# Mutational analysis of a nanobody designed against a pilus assembly protein

The target was a pilus assembly protein from Paraburkholderia, possibly a single domain of it.

Target sequence: MPAATELGHTFELQAGLSLEQQLQSWAHDAGWTLTWNLTDDWVVPGNKSYGTDFAQAAQQVIEQAANNGADIRADLYSGNRSLVVHQAGAVR

The site combined a helix and its preceding loop (target residues 14–29) with a nearby loop and strand (around 39–43). The binder was a nanobody, numbered sequentially rather than by an antibody scheme, which approached through its framework and complementarity-determining regions (CDRs).

Starting nanobody: QVQLQESGGGLVQAGGSLRLSCAASGSISSINTMGWYRQAPGKQRELVAAISSDGITIYANSVKGRFTISRDNAANTVYLQMNSLKPEDTAVYYCNVGLLRGGGRLIKYWGQGTQVTVSS

Backbone model:
């Protein structure tokens, strides 16, 4: 179970900003380490809210990016509070 | 091909100030995001601040109120004004830019890094 932010702090993406940089800010605030093991990044196309649990929010974001064509996945290491984003490993 | 040139690092006493600059050149007609990351010995690289082409900023909580990111779009240069420096700000600071491609994709380029050392 995630340690939700006490004040119901919601993780939100802002349109026009880098996906990686926003997730880095989320991770920092939540006490997680985000490793962005990619050369690429994306501009977020629209504002969206994802709830109060960093791990769940970040996974939803990465899944949505993958569903929209980004060749990426996230691996979550809760014991170390670490999230690694990398190529899905399929096609080159 | 993008080249990034950082400058402005150095040694400074705690409480002091430094201003980092990073100029981008080469194939830079589509720069969207610019930012600064840092890496201290034995730690993972972390975002310090970023700024979009529209001037929207992100700061790590540890630097809010002390650091200010800004950019000069005509010069393709990003700046980091660092005030009230603390020994824990000691790190190599890396400039990062994202060039926009189709589909909202950003291709990221990194500078070589500039050392900032804050003595107590």
């Amino acid at each position: 179970m995630p340690a939700a932010t006490e004040l119901g702090h919601t993780f939100e993406l802002q349109a026009g900003l880098s996906l990686e940089q926003q997730l880095q800010s989320w991770a920092h605030d939540a006490g997680w380490t985000l490793t962005w093991n990619l050369t690429d990044d994306w501009v977020v196309p629209g504002n969206k809210s994802y709830g109060t649990d960093f791990a769940q929010a970040a996974q939803q974001v990465i899944e949505q990016a993958a569903n929209n064509g980004a060749d990426i996945r996230a691996d979550l290491y809760s014991g170390n509070r670490s999230l690694v984003v990398h190529q899905a490993g399929a096609v080159r | 091909q993008v080249q990034l040139q950082e400058s402005g690092g150095g040694l400074v006493q705690a409480g002091g100030s430094l201003r980092l600059s990073c100029a981008a050149s080469g194939s830079i007609s589509s720069i969207n995001t610019m930012g600064w990351y840092r890496q201290a010995p034995g730690k993972q690289r972390e975002l310090v601040a970023a700024i979009s082409s529209d001037g929207i900023t992100i700061y790590a909580n540890s630097v809010k109120g002390r650091f200010t990111i800004s950019r000069d779009n005509a010069a393709n240069t990003v700046y980091l004004q660092m005030n009230s420096l603390k020994p824990e700000d000691t790190a190599v600071y890396y400039c990062n830019v994202g060039l926009l491609r189709g589909g909202g994709r950003l291709i990221k380029y990194w500078g070589q890094g500039t050392q900032v050392t804050v003595s107590s």

Every binding outcome came from a computed assessment of a predicted structure, and nothing was measured. Each trial mutated the baseline, the best design so far, and was compared with it; mutations were discarded unless they improved on it.

## 1. Positions 33 and 107

Thr33→Trp + Ile107→Leu altered CDR1 and CDR3, where the threonine had grazed target Ser18 and Gln21, and the isoleucine target Asp40. The predicted effect was strongly negative. No reliable pose emerged, so contacts offered no explanation, although tryptophan may have been too bulky.

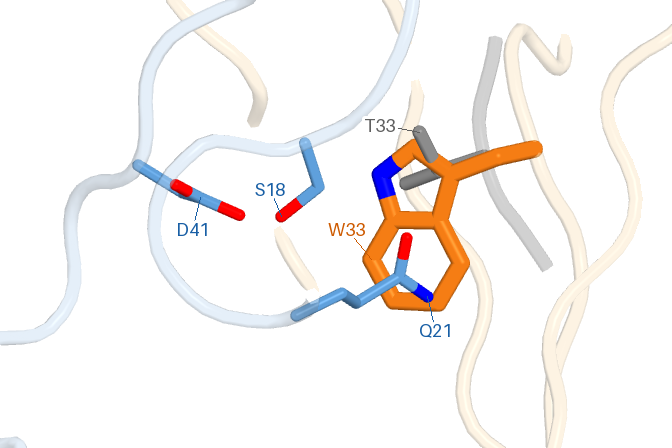
Thr33→Trp near target Ser18, Gln21 and Asp41, with the old side chain gray, the new one orange and target residues blue. Only one of the repeated predictions is pictured each time, with dashes for its possible hydrogen bonds; the discussion ignores those that don't recur across predictions.

## 2. Position 58

Ile58→Leu changed a CDR2 residue resting against target Leu17, Gln21 and Gln22. The variant was predicted to bind better and became the baseline. Leucine kept both glutamines and exchanged Leu17 for target Ser25. Branching farther from the backbone probably suited the helix surface.

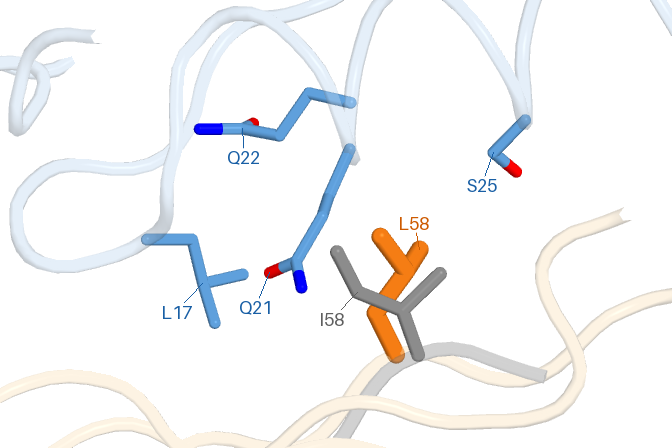
Ile58→Leu beside target Leu17, Gln21, Gln22 and Ser25.

## 3. Position 104

Gly104→Pro replaced a CDR3 residue whose backbone hydrogen-bonded to that of target Val43. The modelled interaction weakened. The bond survived, leaving the loss unexplained by contacts; proline's ring may have constrained the loop unfavorably.

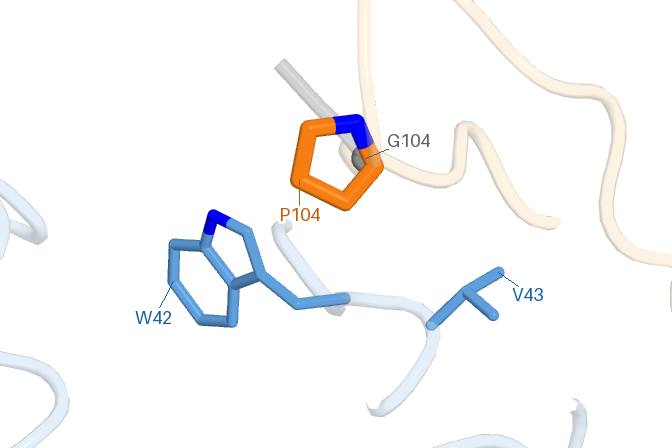
Gly104→Pro beside target Trp42 and Val43.

## 4. Position 58

Leu58→Val shortened the side chain lying on target Gln21, Gln22 and Ser25. The predicted effect was negative. Valine packed only against target Leu17, and binder Tyr37 lost a hydrogen bond to target Gln21. Valine was apparently too short to reach along the helix.

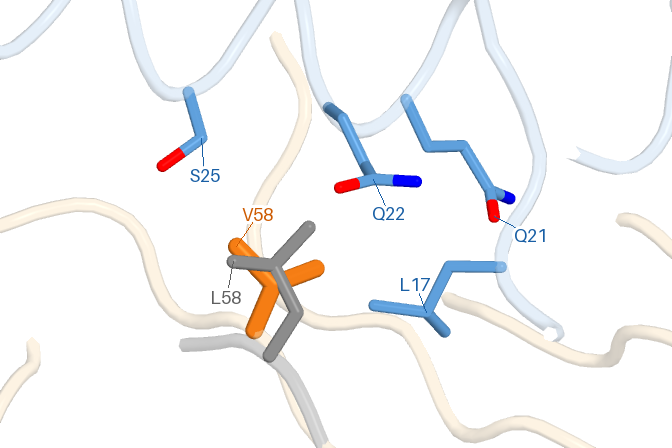
Leu58→Val beside target Leu17, Gln21, Gln22 and Ser25.

## 5. Positions 100, 104 and 108

Leu100→Arg + Gly104→Pro + Lys108→Ala all fell in CDR3. Leu100 had brushed target Val43, Gly104 had bonded to its backbone, and Lys108 had formed salt bridges with target Glu20 and Asp41.

This combination was predicted to bind worse. Arginine remained marginal, proline kept the bond and added packing on target Trp42, and alanine merely grazed target Thr39. The lost salt bridges plausibly contributed, but proline alone had already been unfavorable.

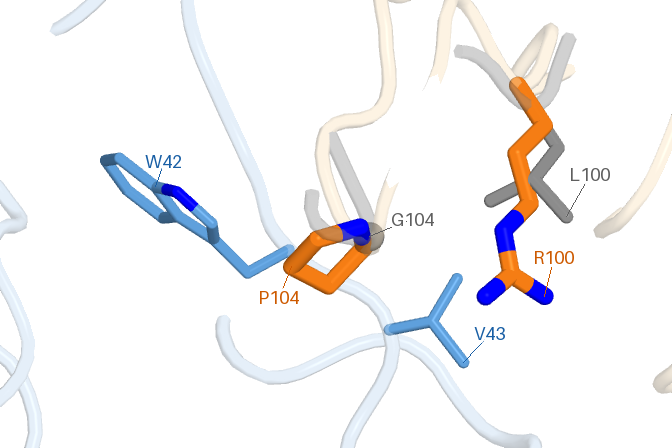
Gly104→Pro and Leu100→Arg with target Trp42 and Val43.

## 6. Positions 50 and 58

Ala50→Pro + Leu58→Tyr changed two CDR2 residues, one scarcely reaching target Gln21, the other covering Gln21, Gln22 and Ser25. The modelled interaction became much weaker. Both replacements packed on target Leu17, and tyrosine retained Gln22 and Ser25, but neither engaged Gln21. Aromatic bulk or a proline-distorted strand could have been responsible.

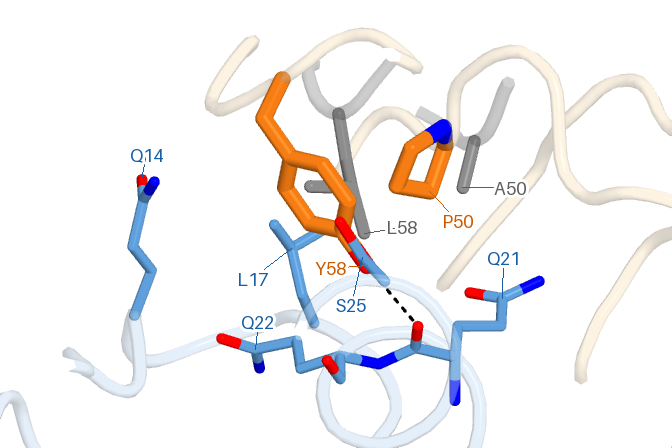
Leu58→Tyr and Ala50→Pro near target Leu17, Gln21, Gln22 and Ser25.

## 7. Position 108

Lys108→Leu removed the charge that paired with target Glu20 and Asp41. The predicted effect was negative. Leucine still packed on Asp41 but formed no salt bridge, while binder Asn96 gained a hydrogen bond to target Gln21. This isolated mutation suggested that the acidic patch preferred a polar partner.

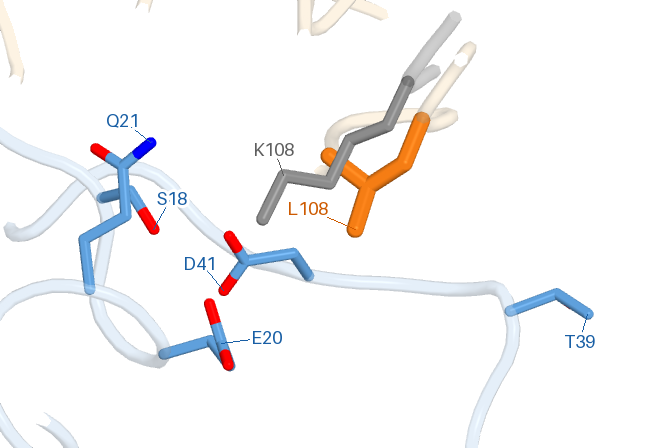
Lys108→Leu near target Glu20, Gln21 and Asp41.

## 8. Positions 59 and 104

Tyr59→Arg + Gly104→Ile replaced a CDR2 tyrosine in faint contact with target Ser25 and the glycine bonded to target Val43. Predicted binding was essentially unchanged, and the baseline stood. Arginine found no stable partner, whereas isoleucine kept the backbone bond and packed on target Val43 and Pro45. Position 104 thus appeared to have room for a side chain, though opposing effects could have cancelled.

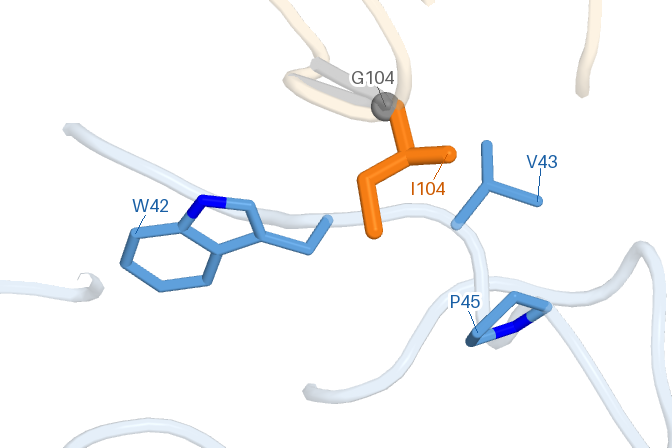
Gly104→Ile beside target Trp42, Val43 and Pro45.

## 9. Positions 33, 52 and 58

Thr33→Ile + Ser52→Leu + Leu58→Asp spanned CDR1 and CDR2. Thr33 had lightly touched target Gly16 and Ser18, Ser52 had skimmed Gly16 and Leu17, and Leu58 had lain along the target helix. The variant was predicted to bind far worse. It yielded no trustworthy pose; placing a charge where leucine had packed was a plausible but unisolated cause.

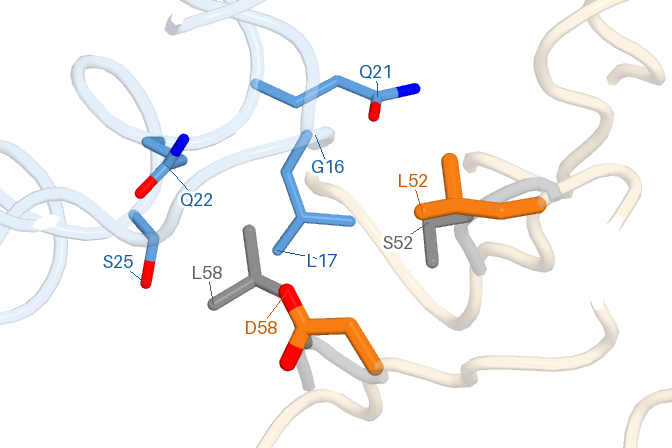
Leu58→Asp and Ser52→Leu near target Gly16, Leu17, Gln21, Gln22 and Ser25.

## 10. Positions 104 and 107

Gly104→Ala + Ile107→Arg modified the glycine bonded to target Val43 and an isoleucine lacking any persistent contact. The modelled interaction grew stronger, and both mutations entered the baseline.

Alanine preserved the backbone bond and packed its methyl group on Val43, while arginine formed a salt bridge with target Asp40. Each complemented its partner's chemistry, but their contributions could not be separated.

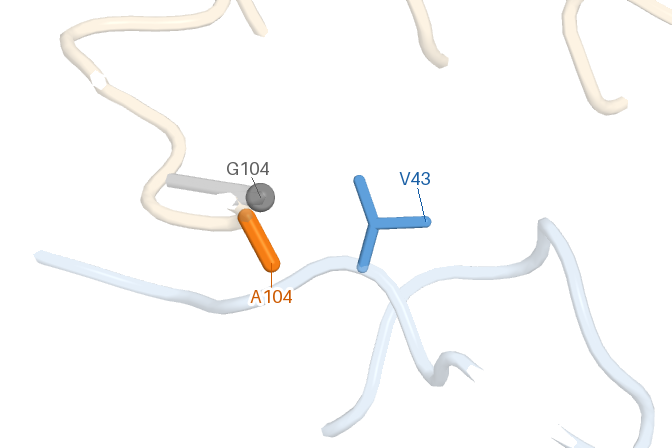
Gly104→Ala beside target Val43.

## 11. Positions 56, 105 and 108

Ile56→Val + Arg105→Tyr + Lys108→Arg affected three contacts. Ile56 in CDR2 had packed on target Gln14 and Leu17, Arg105 had paired with target Asp40 and lain against Trp42, and Lys108 had bridged target Glu20 and Asp41.

The predicted effect was negative. Valine and the new arginine reproduced their predecessors' contacts, but tyrosine kept only packing on Asp40. Losing the salt bridge and Trp42 contact at 105 was therefore the likeliest cause.

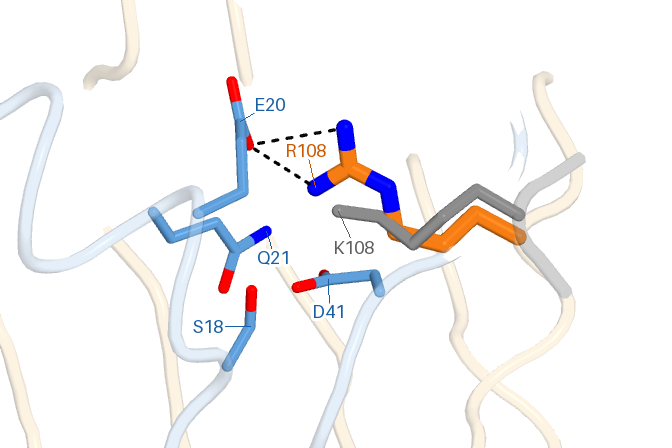
Lys108→Arg near target Glu20, Gln21 and Asp41.

## 12. Positions 104 and 106

Ala104→Gln + Leu106→Arg altered two residues backbone-bonded to the target strand. Alanine had packed on target Val43, and leucine had nestled among target Ser18, Asp41, Trp42 and Val43. Much worse binding was predicted.

Arginine kept leucine's contacts, adding a hydrogen bond to Ser18 and a salt bridge to Asp41. However, glutamine lost the Val43 packing, binder Lys108 lost its Asp41 bridge, and binder Tyr37 lost a hydrogen bond to target Glu20. Arginine may have disrupted established pairings while carrying charge into a partly hydrophobic pocket.

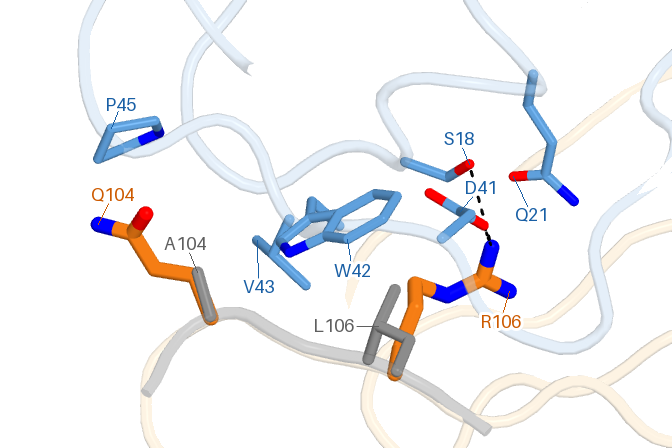
Leu106→Arg and Ala104→Gln near target Ser18, Asp41, Trp42 and Val43.

## 13. Positions 57 and 107

Thr57→Ile + Arg107→Val replaced a CDR2 threonine grazing target Gln14 and Leu17 and the arginine paired with target Asp40. The modelled interaction became weaker. Isoleucine stayed peripheral and valine made no lasting contact, which pointed to the lost salt bridge.

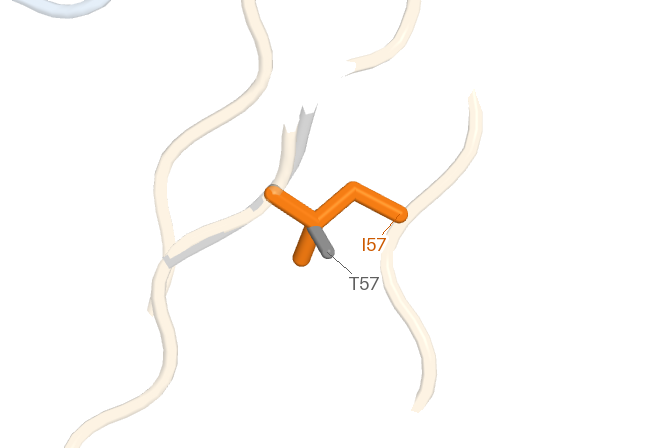
Thr57→Ile, with no target residue close enough to be drawn.

## 14. Positions 52 and 106

Ser52→Tyr + Leu106→Gln changed a serine packed on target Gly16 and the leucine in the pocket beside target Trp42. This pair was predicted to bind worse.

Tyrosine packed on target Leu17 and Ser18 and hydrogen-bonded to Gln21. Glutamine bonded to target Asp41 but relinquished Ser18, Trp42 and Val43. That lost packing probably outweighed the gains, including some elsewhere.

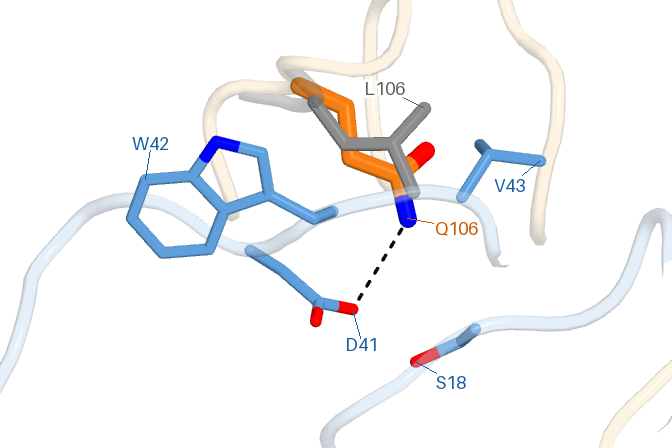
Leu106→Gln near target Ser18, Asp41, Trp42 and Val43.

## 15. Positions 57 and 106

Thr57→Trp + Leu106→His involved the threonine skirting target Gln14 and Leu17 and the same pocket leucine. The predicted effect was strongly negative. Tryptophan remained marginal, while histidine, like glutamine, engaged only target Asp41. All three polar replacements at 106 had accompanied losses, suggesting a hydrophobic preference, although none was tested alone.

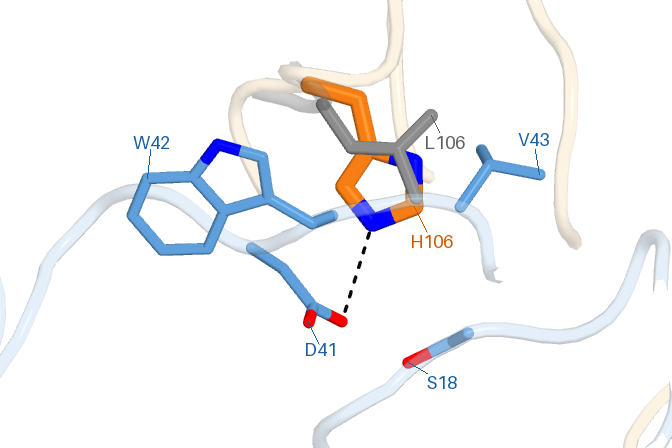
Leu106→His near target Ser18, Asp41, Trp42 and Val43.

## 16. Positions 51 and 105

Ile51→Phe + Arg105→Pro replaced a CDR2 isoleucine just reaching target Leu17 and the arginine engaging target Asp40 and Trp42. The modelled interaction weakened.

Phenylalanine changed little. Proline retained packing but not the salt bridge, binder Ala104 lost its hold on target Val43, and binder Asn61 lost its hydrogen bond to target Asp29. Proline, which lacks a backbone NH, may have unsettled the pairing with the target strand.

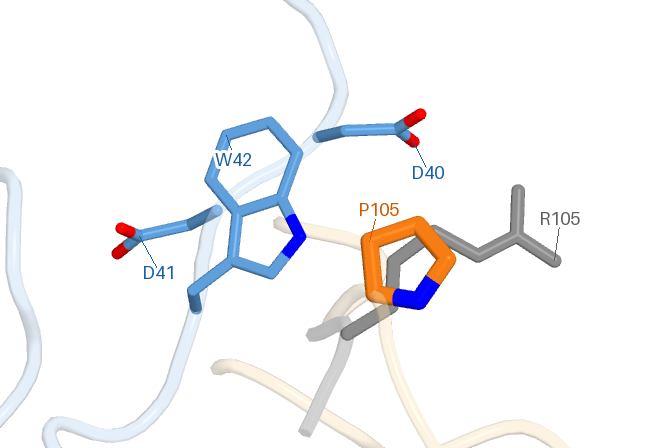
Arg105→Pro beside target Asp40, Asp41 and Trp42.

## 17. Positions 32, 33 and 108

Asn32→Tyr + Thr33→Ile + Lys108→His combined CDR1 and CDR3 mutations. Both CDR1 residues had brushed target Gly16 and Val43, the threonine also Ser18, while lysine had bridged target Glu20 and Asp41. The variant was predicted to bind better and became the baseline.

Tyrosine packed on Gly16 and Val43 and hydrogen-bonded to the Gly16 backbone, isoleucine packed on target Leu17, and histidine hydrogen-bonded to Asp41. Binder Arg107 gained a bond to the backbone of target Thr39. Fuller CDR1 packing plausibly offset the loss of lysine's salt bridges, binder Tyr37's bond to Glu20 and binder Ser52's packing on Gly16. Thr33→Ile had also featured in trial 9, so its partners probably mattered there.

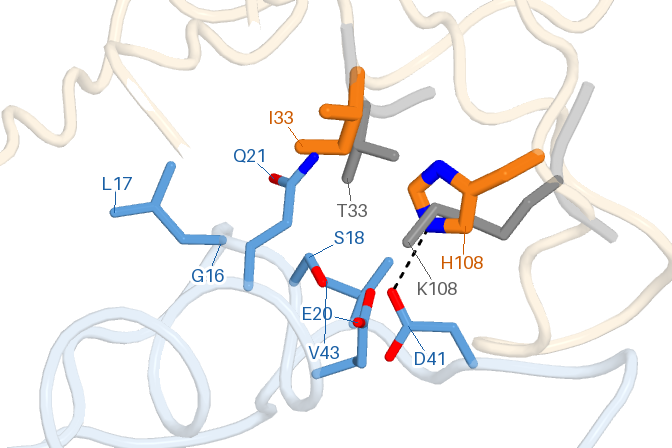
Lys108→His and Thr33→Ile near target Gly16, Leu17, Glu20 and Asp41.

## The resulting design and the target's preferences

The best design carried Asn32→Tyr + Thr33→Ile + Ile58→Leu + Gly104→Ala + Ile107→Arg + Lys108→His. It was predicted to bind far better than the starting nanobody, with a confidently modelled interface.

Final nanobody: QVQLQESGGGLVQAGGSLRLSCAASGSISSIYIMGWYRQAPGKQRELVAAISSDGITLYANSVKGRFTISRDNAANTVYLQMNSLKPEDTAVYYCNVGLLRGGARLRHYWGQGTQVTVSS

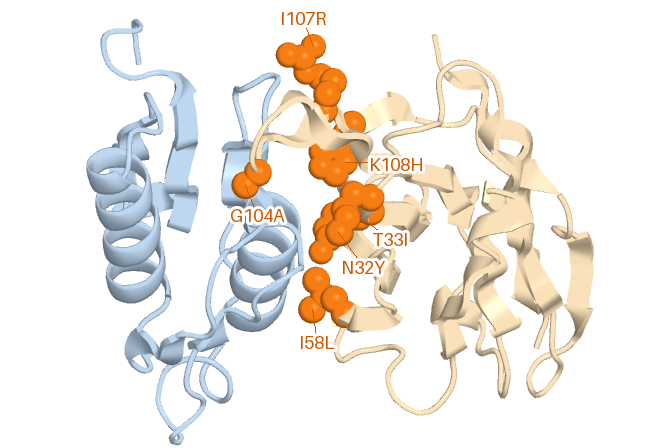
The final complex, with the target pale blue, the binder pale orange and side chains differing from the start as orange spheres.

The predictions favored a CDR3 anchored to the target strand by backbone bonds from binder positions 104 and 106, with alanine at 104 against target Val43 and leucine at 106 against Trp42 and its neighbors. Target Asp40 was best served by arginines at 105 and 107, and Asp41 by a hydrogen-bond donor at 108, either lysine or histidine.

Across the site, they favored leucine at binder position 58 on target Gln21 and Gln22, with Tyr32, Ile33 and Ile56 covering the target's Gln14–Leu17 loop. Framework residues Tyr37, Glu46 and Asn61 supplied hydrogen bonds to target Gln21, His28 and Asp29, respectively.

Single mutations argued against valine at 58, proline at 104 and leucine at 108. Combined mutations argued, less conclusively, against polar residues at 106, removal of either arginine, tyrosine or aspartate at 58, tryptophan at 33 and proline at 50.